Student: The target is a DUF1870 family protein from Alphaproteobacteria: MTPAEFRVLREGLGLAERDVSMLTLATETQIKMWERGSEPVPEREGGLVADLDREVERRLAEALVRAVSREEITLKLFKNAMDFKKAGPDMSPIPPMLAYRCHCALVGRLARALRRDGKTVDIVYS

The starting nanobody is: EVQLVESGGGVVQPGRSLRLSCAASGFTFSRSAMHWVRQAPGKGLEWIGNINSDGDTFYNPSLKSLVTISRDDSTNTLYLQMNSLRAEDTAIYYCARSSPGSPVFPDEPLYDSWGKGTLVTVSS

Here is the predicted structure of the unmutated complex.
């Protein structure tokens, strides 16, 4: 995994460097060094971020199947991490500390994909 | 099949404490977020709180000082501790499992499984 690919994955999940630090147990300084190319991205830590992206993509594919017969679609976004935690969606195997960020990434990707398919999409707060 | 069975309900005097249990089977309990919800006679559902797979809890602010939710993943059991019970706490108490995944469509239920409930009556 290249430094640029690692950065694209992190940003595409809506994760700050602190969030990746919590996931990988690496320091934010190490993450910055990986992303700017000062050190190679370690295979394990790069794989952890890639695994999150793959899980969001799997959920996206499932949601697209559920939407196939709909022409007008309303999506629900939880307004903040606290409302998400109150509702308590089971995002396993995504770690609970990252689940809200991954939810937001999922909703954004889903809206884009549905609009690209010609559907009318609204996003409202849950 | 998913089964959720509440127990521990009954008649109790005001000011007493009561602990409810929810026995879970047919799914990986340790990976599931779980909720307690109640319904008083003639009223709608009231969310009490939840506990996620990591054991973190979140409570309805109006009930926060009166209730504690816990889980025992070795016995697949969810608990609700209620203290200083009042007549207005008379209700059917349900446990519920969060739907797996993020509910992104309006017609998707937040909970995919419910117990039949256990009746708690607070009466002198």
């Amino acid at each position: 995994m290249t430094p640029a690919e690692f950065r694209v994955l992190r940003e595409g999940l809506g994760l700050a460097e602190r969030d990746v630090s919590m996931l990988t147990l690496a320091t934010e300084t190490q993450i910055k060094m990986w992303e700017r190319g000062s050190e190679p991205v370690p295979e394990r830590e790069g794989g952890l971020v890639a695994d999150l992206d793959r899980e969001v993509e799997r959920r996206l594919a499932e949601a697209l199947v559920r939407a196939v017969s709909r022409e007008e679609i309303t999506l629900k976004l939880f307004k903040n991490a606290m409302d998400f935690k109150k509702a308590g969606p089971d995002m396993s195997p995504i770690p609970p500390m990252l689940a809200y960020r991954c939810h937001c990434a999922l909703v954004g990707r889903l809206a884009r994909a549905l609009r690209r398919d010609g559907k009318t999409v609204d996003i409202v707060y849950s | 099949e998913v089964q959720l069975v509440e127990s521990g309900g009954g008649v109790v005097q005001p000011g007493r404490s009561l602990r409810l249990s929810c026995a879970a089977s047919g799914f990986t309990f340790s990976r599931s977020a779980m909720h307690w919800v109640r319904q008083a006679p003639g009223k709608g559902l009231e969310w009490i709180g939840n506990i996620n797979s990591d054991g973190d809890t979140f409570y309805n602010p109006s009930l926060k000082s009166l209730v504690t939710i816990s889980r025992d993943d070795s016995t697949n059991t969810l608990y609700l501790q209620m203290n200083s019970l009042r007549a207005e706490d008379t209700a059917i108490y349900y446990c519920a499992r969060s739907s797996p995944g993020s509910p992104v469509f309006p017609d998707e239920p937040l909970y995919d499984s419910w117990g039949k409930g256990t009746l708690v009556t607070v009466s002198s």

Tutor: All structures and binding outcomes here come from evaluating modelled interfaces, not from measurement.

Student: Numbering each chain sequentially, what does Leu110Tyr do in the binder's CDR3?

Tutor: The leucine rests against target Ala87. With tyrosine, predicted affinity is lower, so the starting design remains the incumbent, our best so far. The mutant has no reliable modelled pose, which leaves the cause uncertain, though a rigid ring may be harder to accommodate.

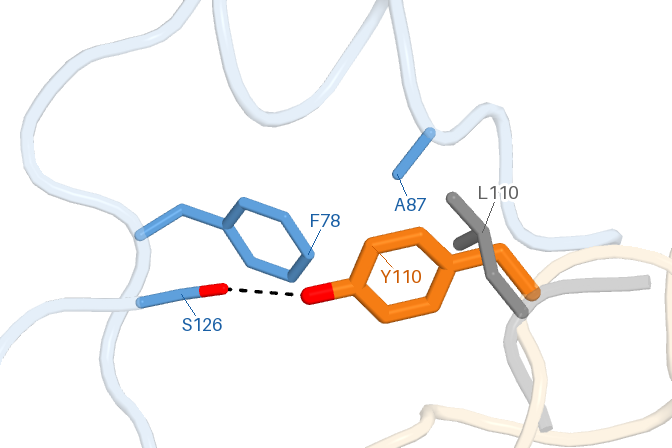
Leu110Tyr near target Phe78, Ala87 and Ser126, with the old side chain gray, the new one orange and target residues blue. These views use one predicted model apiece and draw its polar contacts as dashes; only those that persist from model to model count as bonds in the text.

Student: What about Asn52His in CDR2?

Tutor: Asn52 has no consistent contact with the target. The modelled interaction gets stronger, and this mutant becomes the incumbent. His52 lies against target Lys85 and hydrogen-bonds to its backbone, so the ring probably spans a gap that asparagine leaves open. Binder Pro106 loses contact with target Lys76, apparently an affordable loss.

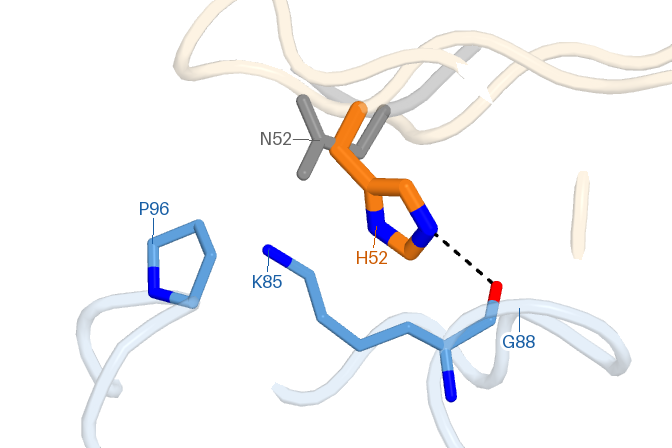
Asn52His with target Lys85, Gly88 and Pro96.

Student: With His52 in place, how does Leu110Phe fare?

Tutor: It replaces the leucine beside target Ala87 and is predicted to be damaging, so leucine stays. Phenylalanine touches both Ala87 and target Phe78, and binder Pro106 regains target Lys76. These added contacts don't explain the decline, but they show that touching more need not mean fitting better.

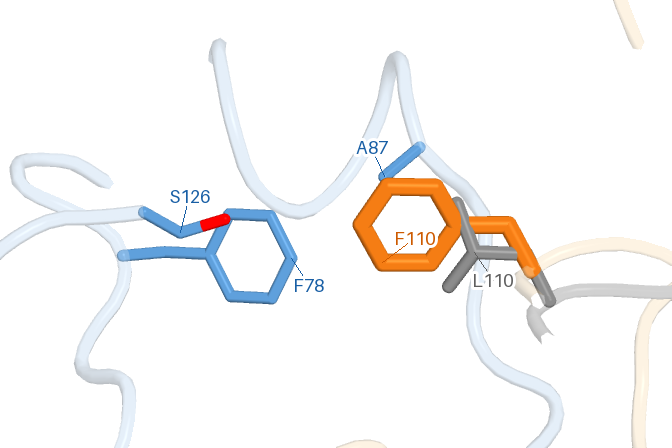
Leu110Phe with target Phe78, Ala87 and Ser126.

Student: And Glu108Gln in CDR3?

Tutor: Glu108 forms a salt bridge with Arg66 on a target helix. Neutralizing it is predicted to be tolerated, leaving the incumbent unchanged. Glutamine still leans on Arg66, while binder Val104 and Pro106 pick up target Val107 and Lys76, respectively. The charge pairing may be worth little, or those contacts may compensate.

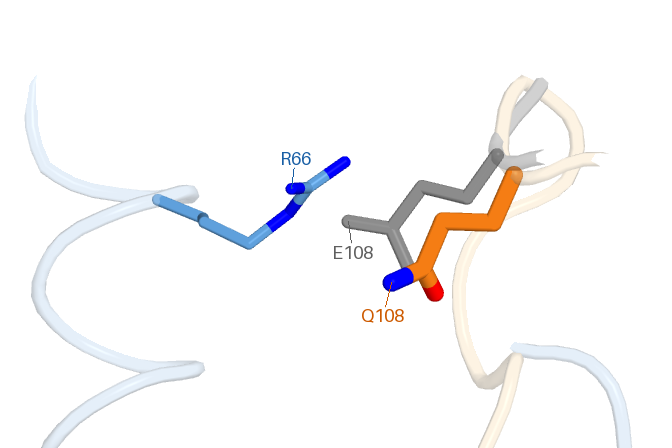
Glu108Gln with target Arg66.

Student: What happens with Leu110Met?

Tutor: Again, the contact at stake is with target Ala87. Predicted affinity is about the same, and the incumbent keeps leucine. Methionine preserves that contact, and binder Pro106 again meets target Lys76. A flexible hydrophobic chain seems to substitute here more easily than an aromatic ring.

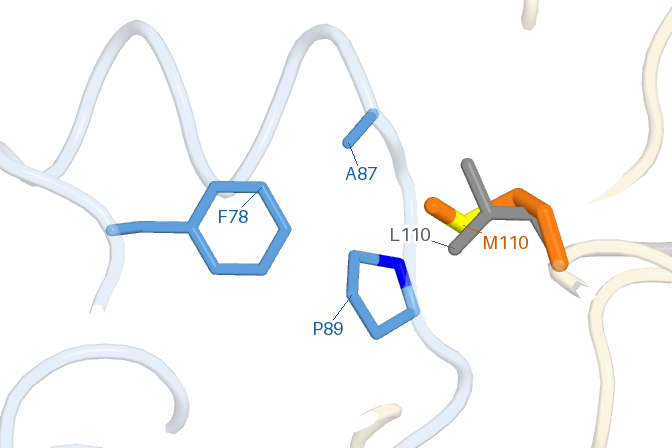
Leu110Met with target Phe78, Ala87 and Pro89.

Student: How about Val104Asp, in the middle of CDR3?

Tutor: Val104 makes a backbone-to-backbone hydrogen bond with Lys76 on a target strand, and its side chain nestles against the target's Leu106 and Leu110. The modelled interaction gets much weaker, so valine is retained. No dependable pose emerges for the mutant. Most likely, a carboxylate is costly to strip of water when the neighbouring leucines offer no polar partner.

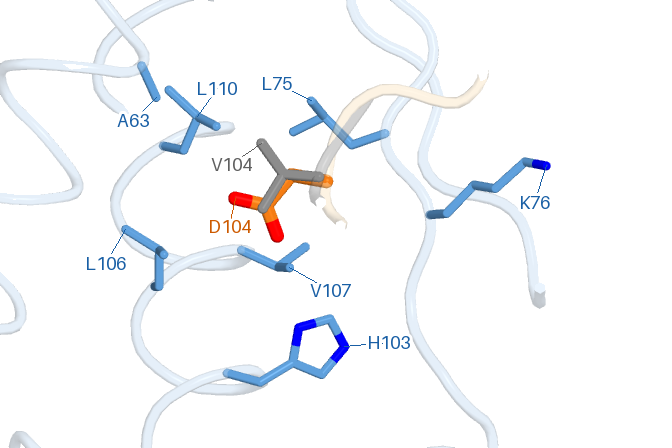
Val104Asp with target Lys76, Leu106, Val107, Leu110 and their neighbours.

Student: What does Asp107Leu do in the same loop?

Tutor: Asp107 is salt-bridged to target Arg70. Predicted affinity is far lower with leucine, and the replacement is dropped. The mutant cannot be placed on the target with confidence. Leucine cannot form the bridge, but this result alone doesn't separate the loss of charge from a poor fit of its branched side chain.

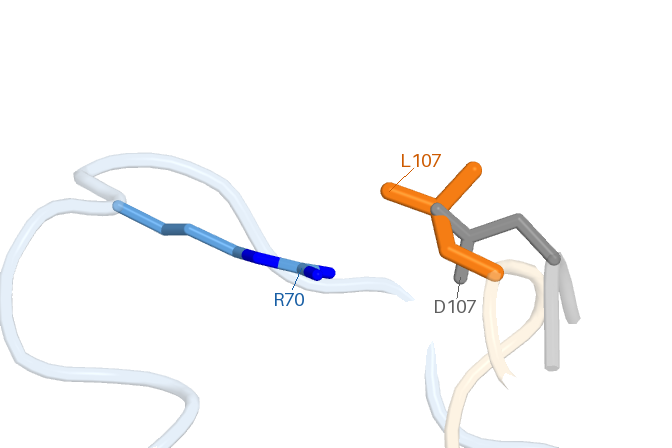
Asp107Leu with target Arg70.

Student: And Ser98Thr, near the start of CDR3?

Tutor: Ser98 hydrogen-bonds to the backbone of target Gly88. The modelled interaction gets weaker, so serine stays. Threonine keeps the bond and presses against target Gly88, Pro89 and Asp90, but binder Phe58 loses target Lys86 and binder Ser102 loses target Met91. The extra methyl group may nudge the partners out of alignment.

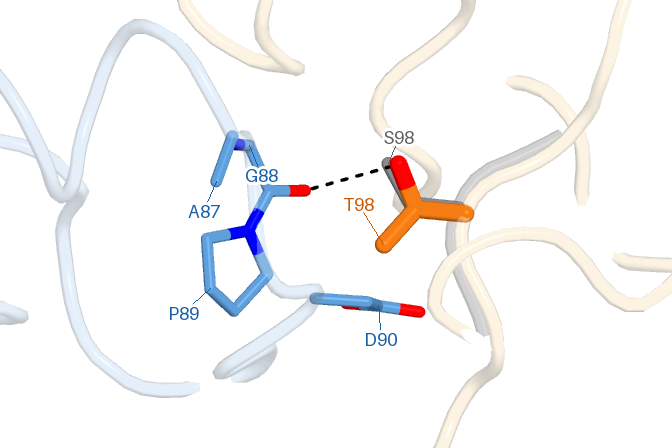
Ser98Thr with target Ala87, Gly88, Pro89 and Asp90.

Student: What does Leu110Tyr do now that the binder carries His52?

Tutor: It again removes the leucine touching target Ala87, and predicted affinity is lower than the incumbent's, so it is set aside. This time there is a pose: tyrosine contacts target Phe78 and Ala87 and hydrogen-bonds to target Ser126, while binder Phe58 loses target Lys86. Taken with phenylalanine, this suggests that aromatic bulk here costs more than its contacts return.

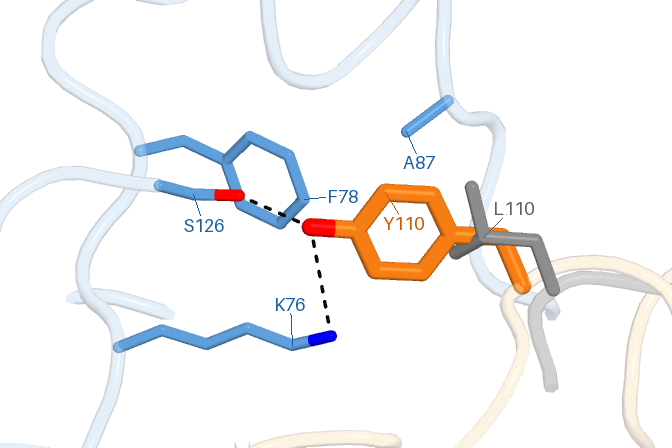
Leu110Tyr with target Lys76, Phe78, Ala87 and Ser126.

Student: How does Asp107Trp compare with the incumbent?

Tutor: It gives up aspartate's salt bridge to target Arg70. The modelled interaction is about as strong as before, and the incumbent stands. Tryptophan lies against Arg70, while binder Phe105 gains target Leu110 and binder Val104 loses target Leu106. An aromatic face can interact favorably with arginine's charged group, which may be why tryptophan can stand in for aspartate when leucine cannot.

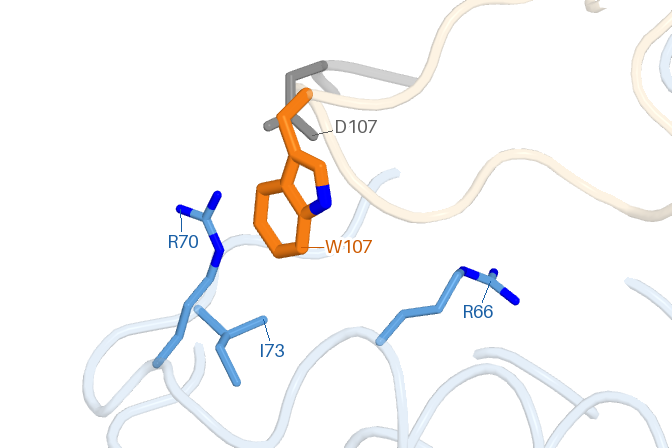
Asp107Trp with target Arg66, Arg70 and Ile73.

Student: What about Ala33Val in CDR1?

Tutor: Ala33 only grazes target Gly88 and Asp90. Predicted affinity is much higher with valine, which joins His52 in the new incumbent. Val33 sits snugly against both of those loop residues, probably filling space that alanine leaves empty. The gain comes despite the loss of a salt bridge between binder Asp56 and target Lys85.

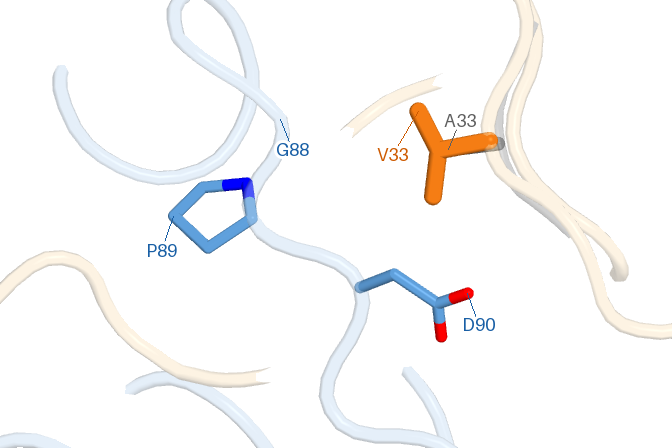
Ala33Val with target Gly88, Pro89 and Asp90.

Student: On that background, what comes of Pro103Gln in CDR3?

Tutor: Pro103 rests on target Pro89. The replacement is predicted to be advantageous and is carried forward. Glutamine keeps that contact, reaches target Phe78 and hydrogen-bonds to target Lys76, while binder Val104 adds target Val107. Its length and polar tip plausibly account for the gain, though releasing proline's backbone constraint could also help.

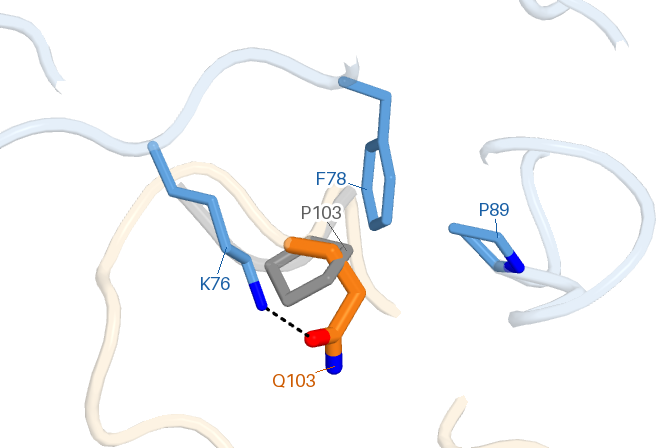
Pro103Gln with target Lys76, Phe78 and Pro89.

Student: And Arg31Ser in CDR1?

Tutor: Arg31 makes only glancing contact with target Asp90 and Ser92. Predicted affinity is essentially unchanged, so the incumbent keeps arginine. Serine brushes the same residues just as lightly, suggesting that this position contributes little even with an acidic residue nearby.

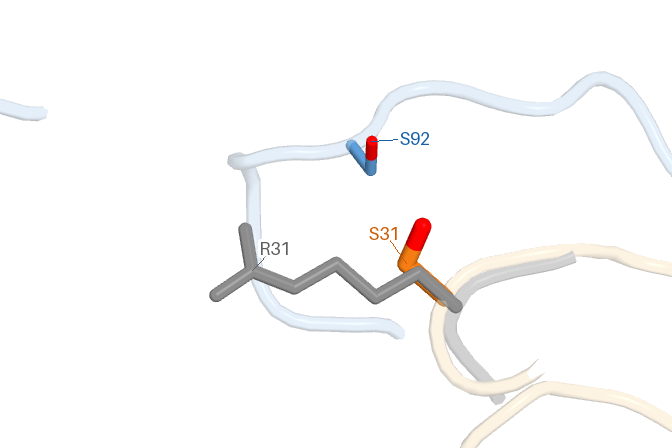
Arg31Ser with target Ser92.

Student: What happens with Asn50Ala in CDR2?

Tutor: Asn50 hydrogen-bonds to the backbone of target Lys85 and Lys86. The replacement is predicted to be severely damaging and is not kept. Alanine makes no lasting contact, and binder Asp54 and Phe58 lose target Pro96 and Lys86, respectively. The amide appears to anchor this region and help position its neighbours.

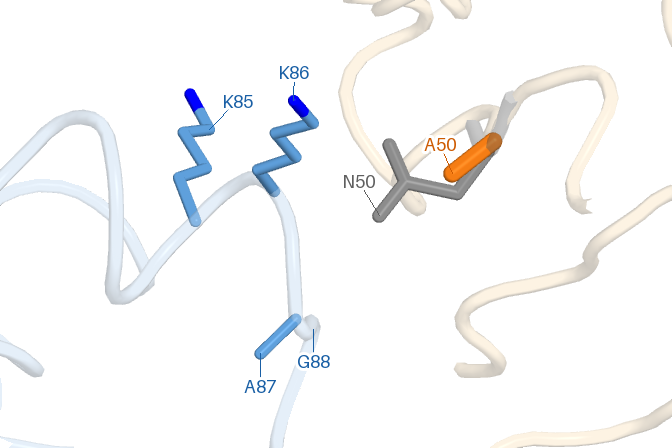
Asn50Ala with target Lys85, Lys86, Ala87 and Gly88.

Student: How does Ser102Leu fare in CDR3?

Tutor: In the incumbent, Ser102 hydrogen-bonds to target Arg59 and, through its own backbone, to target His103. Leucine is predicted to be tolerated without a clear gain, so serine remains. The new side chain lies along target Arg59, Glu62, Ala63 and Arg66. Packing against that helix seems roughly to repay the lost hydrogen bonds.

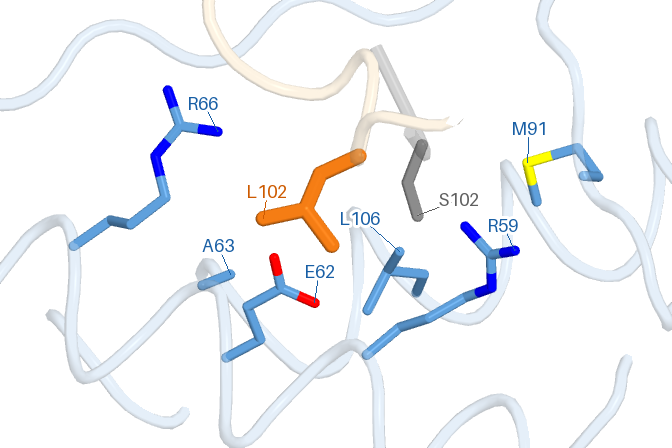
Ser102Leu with target Arg59, Glu62, Ala63, Arg66, Met91 and Leu106.

Student: What about Phe58Leu in CDR2?

Tutor: Phe58 covers target Met82, Lys85 and Lys86. The modelled interaction gets weaker, and phenylalanine is retained. Leucine still touches the lysines but misses Met82, and the return of binder Asp56's salt bridge to Lys85 doesn't make up the difference. This helical surface probably suits the broader ring.

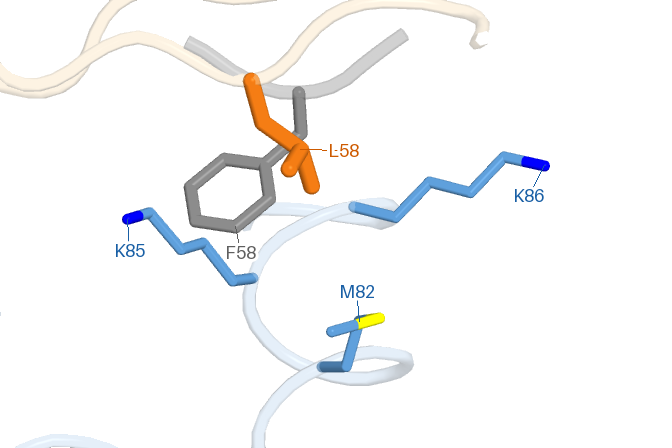
Phe58Leu with target Met82, Lys85 and Lys86.

Student: And Asn50Asp?

Tutor: This changes the amide that bonds to the backbone of target Lys85 and Lys86. Predicted affinity is far lower, so asparagine stays. There is no trustworthy pose to inspect, but chemistry suggests a reason: aspartate has nearly the same shape, yet cannot donate hydrogen bonds to backbone carbonyls and would confront them with a negative charge.

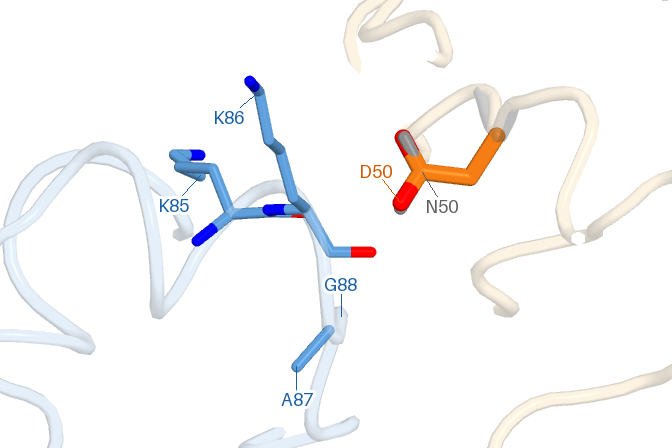
Asn50Asp, overlaid on the incumbent's pose, with target Lys85, Lys86, Ala87 and Gly88.

Student: Which design ranks best overall?

Tutor: The one combining Ala33Val, Asn52His and Pro103Gln. Its interface is confidently modelled, and its predicted affinity is much higher than the starting design's. Its sequence is: EVQLVESGGGVVQPGRSLRLSCAASGFTFSRSVMHWVRQAPGKGLEWIGNIHSDGDTFYNPSLKSLVTISRDDSTNTLYLQMNSLRAEDTAIYYCARSSPGSQVFPDEPLYDSWGKGTLVTVSS

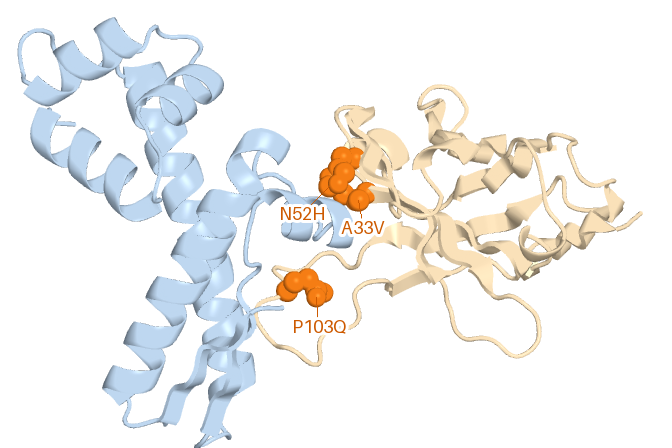
The final complex, with the target pale blue, the binder pale orange and the side chains changed by Ala33Val, Asn52His and Pro103Gln as orange spheres.

Student: So what does this target want from a binder?

Tutor: The predictions favor a close fit along the target from Lys85 to Asp90, with hydrogen bonds to its backbone from binder Asn50, His52 and a small Ser98. Alongside these, they favor compact hydrophobic filling from Val33 and an aromatic ring at 58. In CDR3, they favor a long polar Gln103 reaching target Lys76, a hydrophobic Val104 against the target's leucines, and a partner for target Arg70 at 107, either aspartate or tryptophan.

Binder positions 31, 102 and 108 accept the replacements tried, and 110 takes leucine or methionine. The largest predicted losses come from removing the amide at 50, putting aspartate at 104 or putting leucine at 107. The predictions also argue against aromatic rings at 110, extra bulk at 98 and shrinking Phe58 to leucine.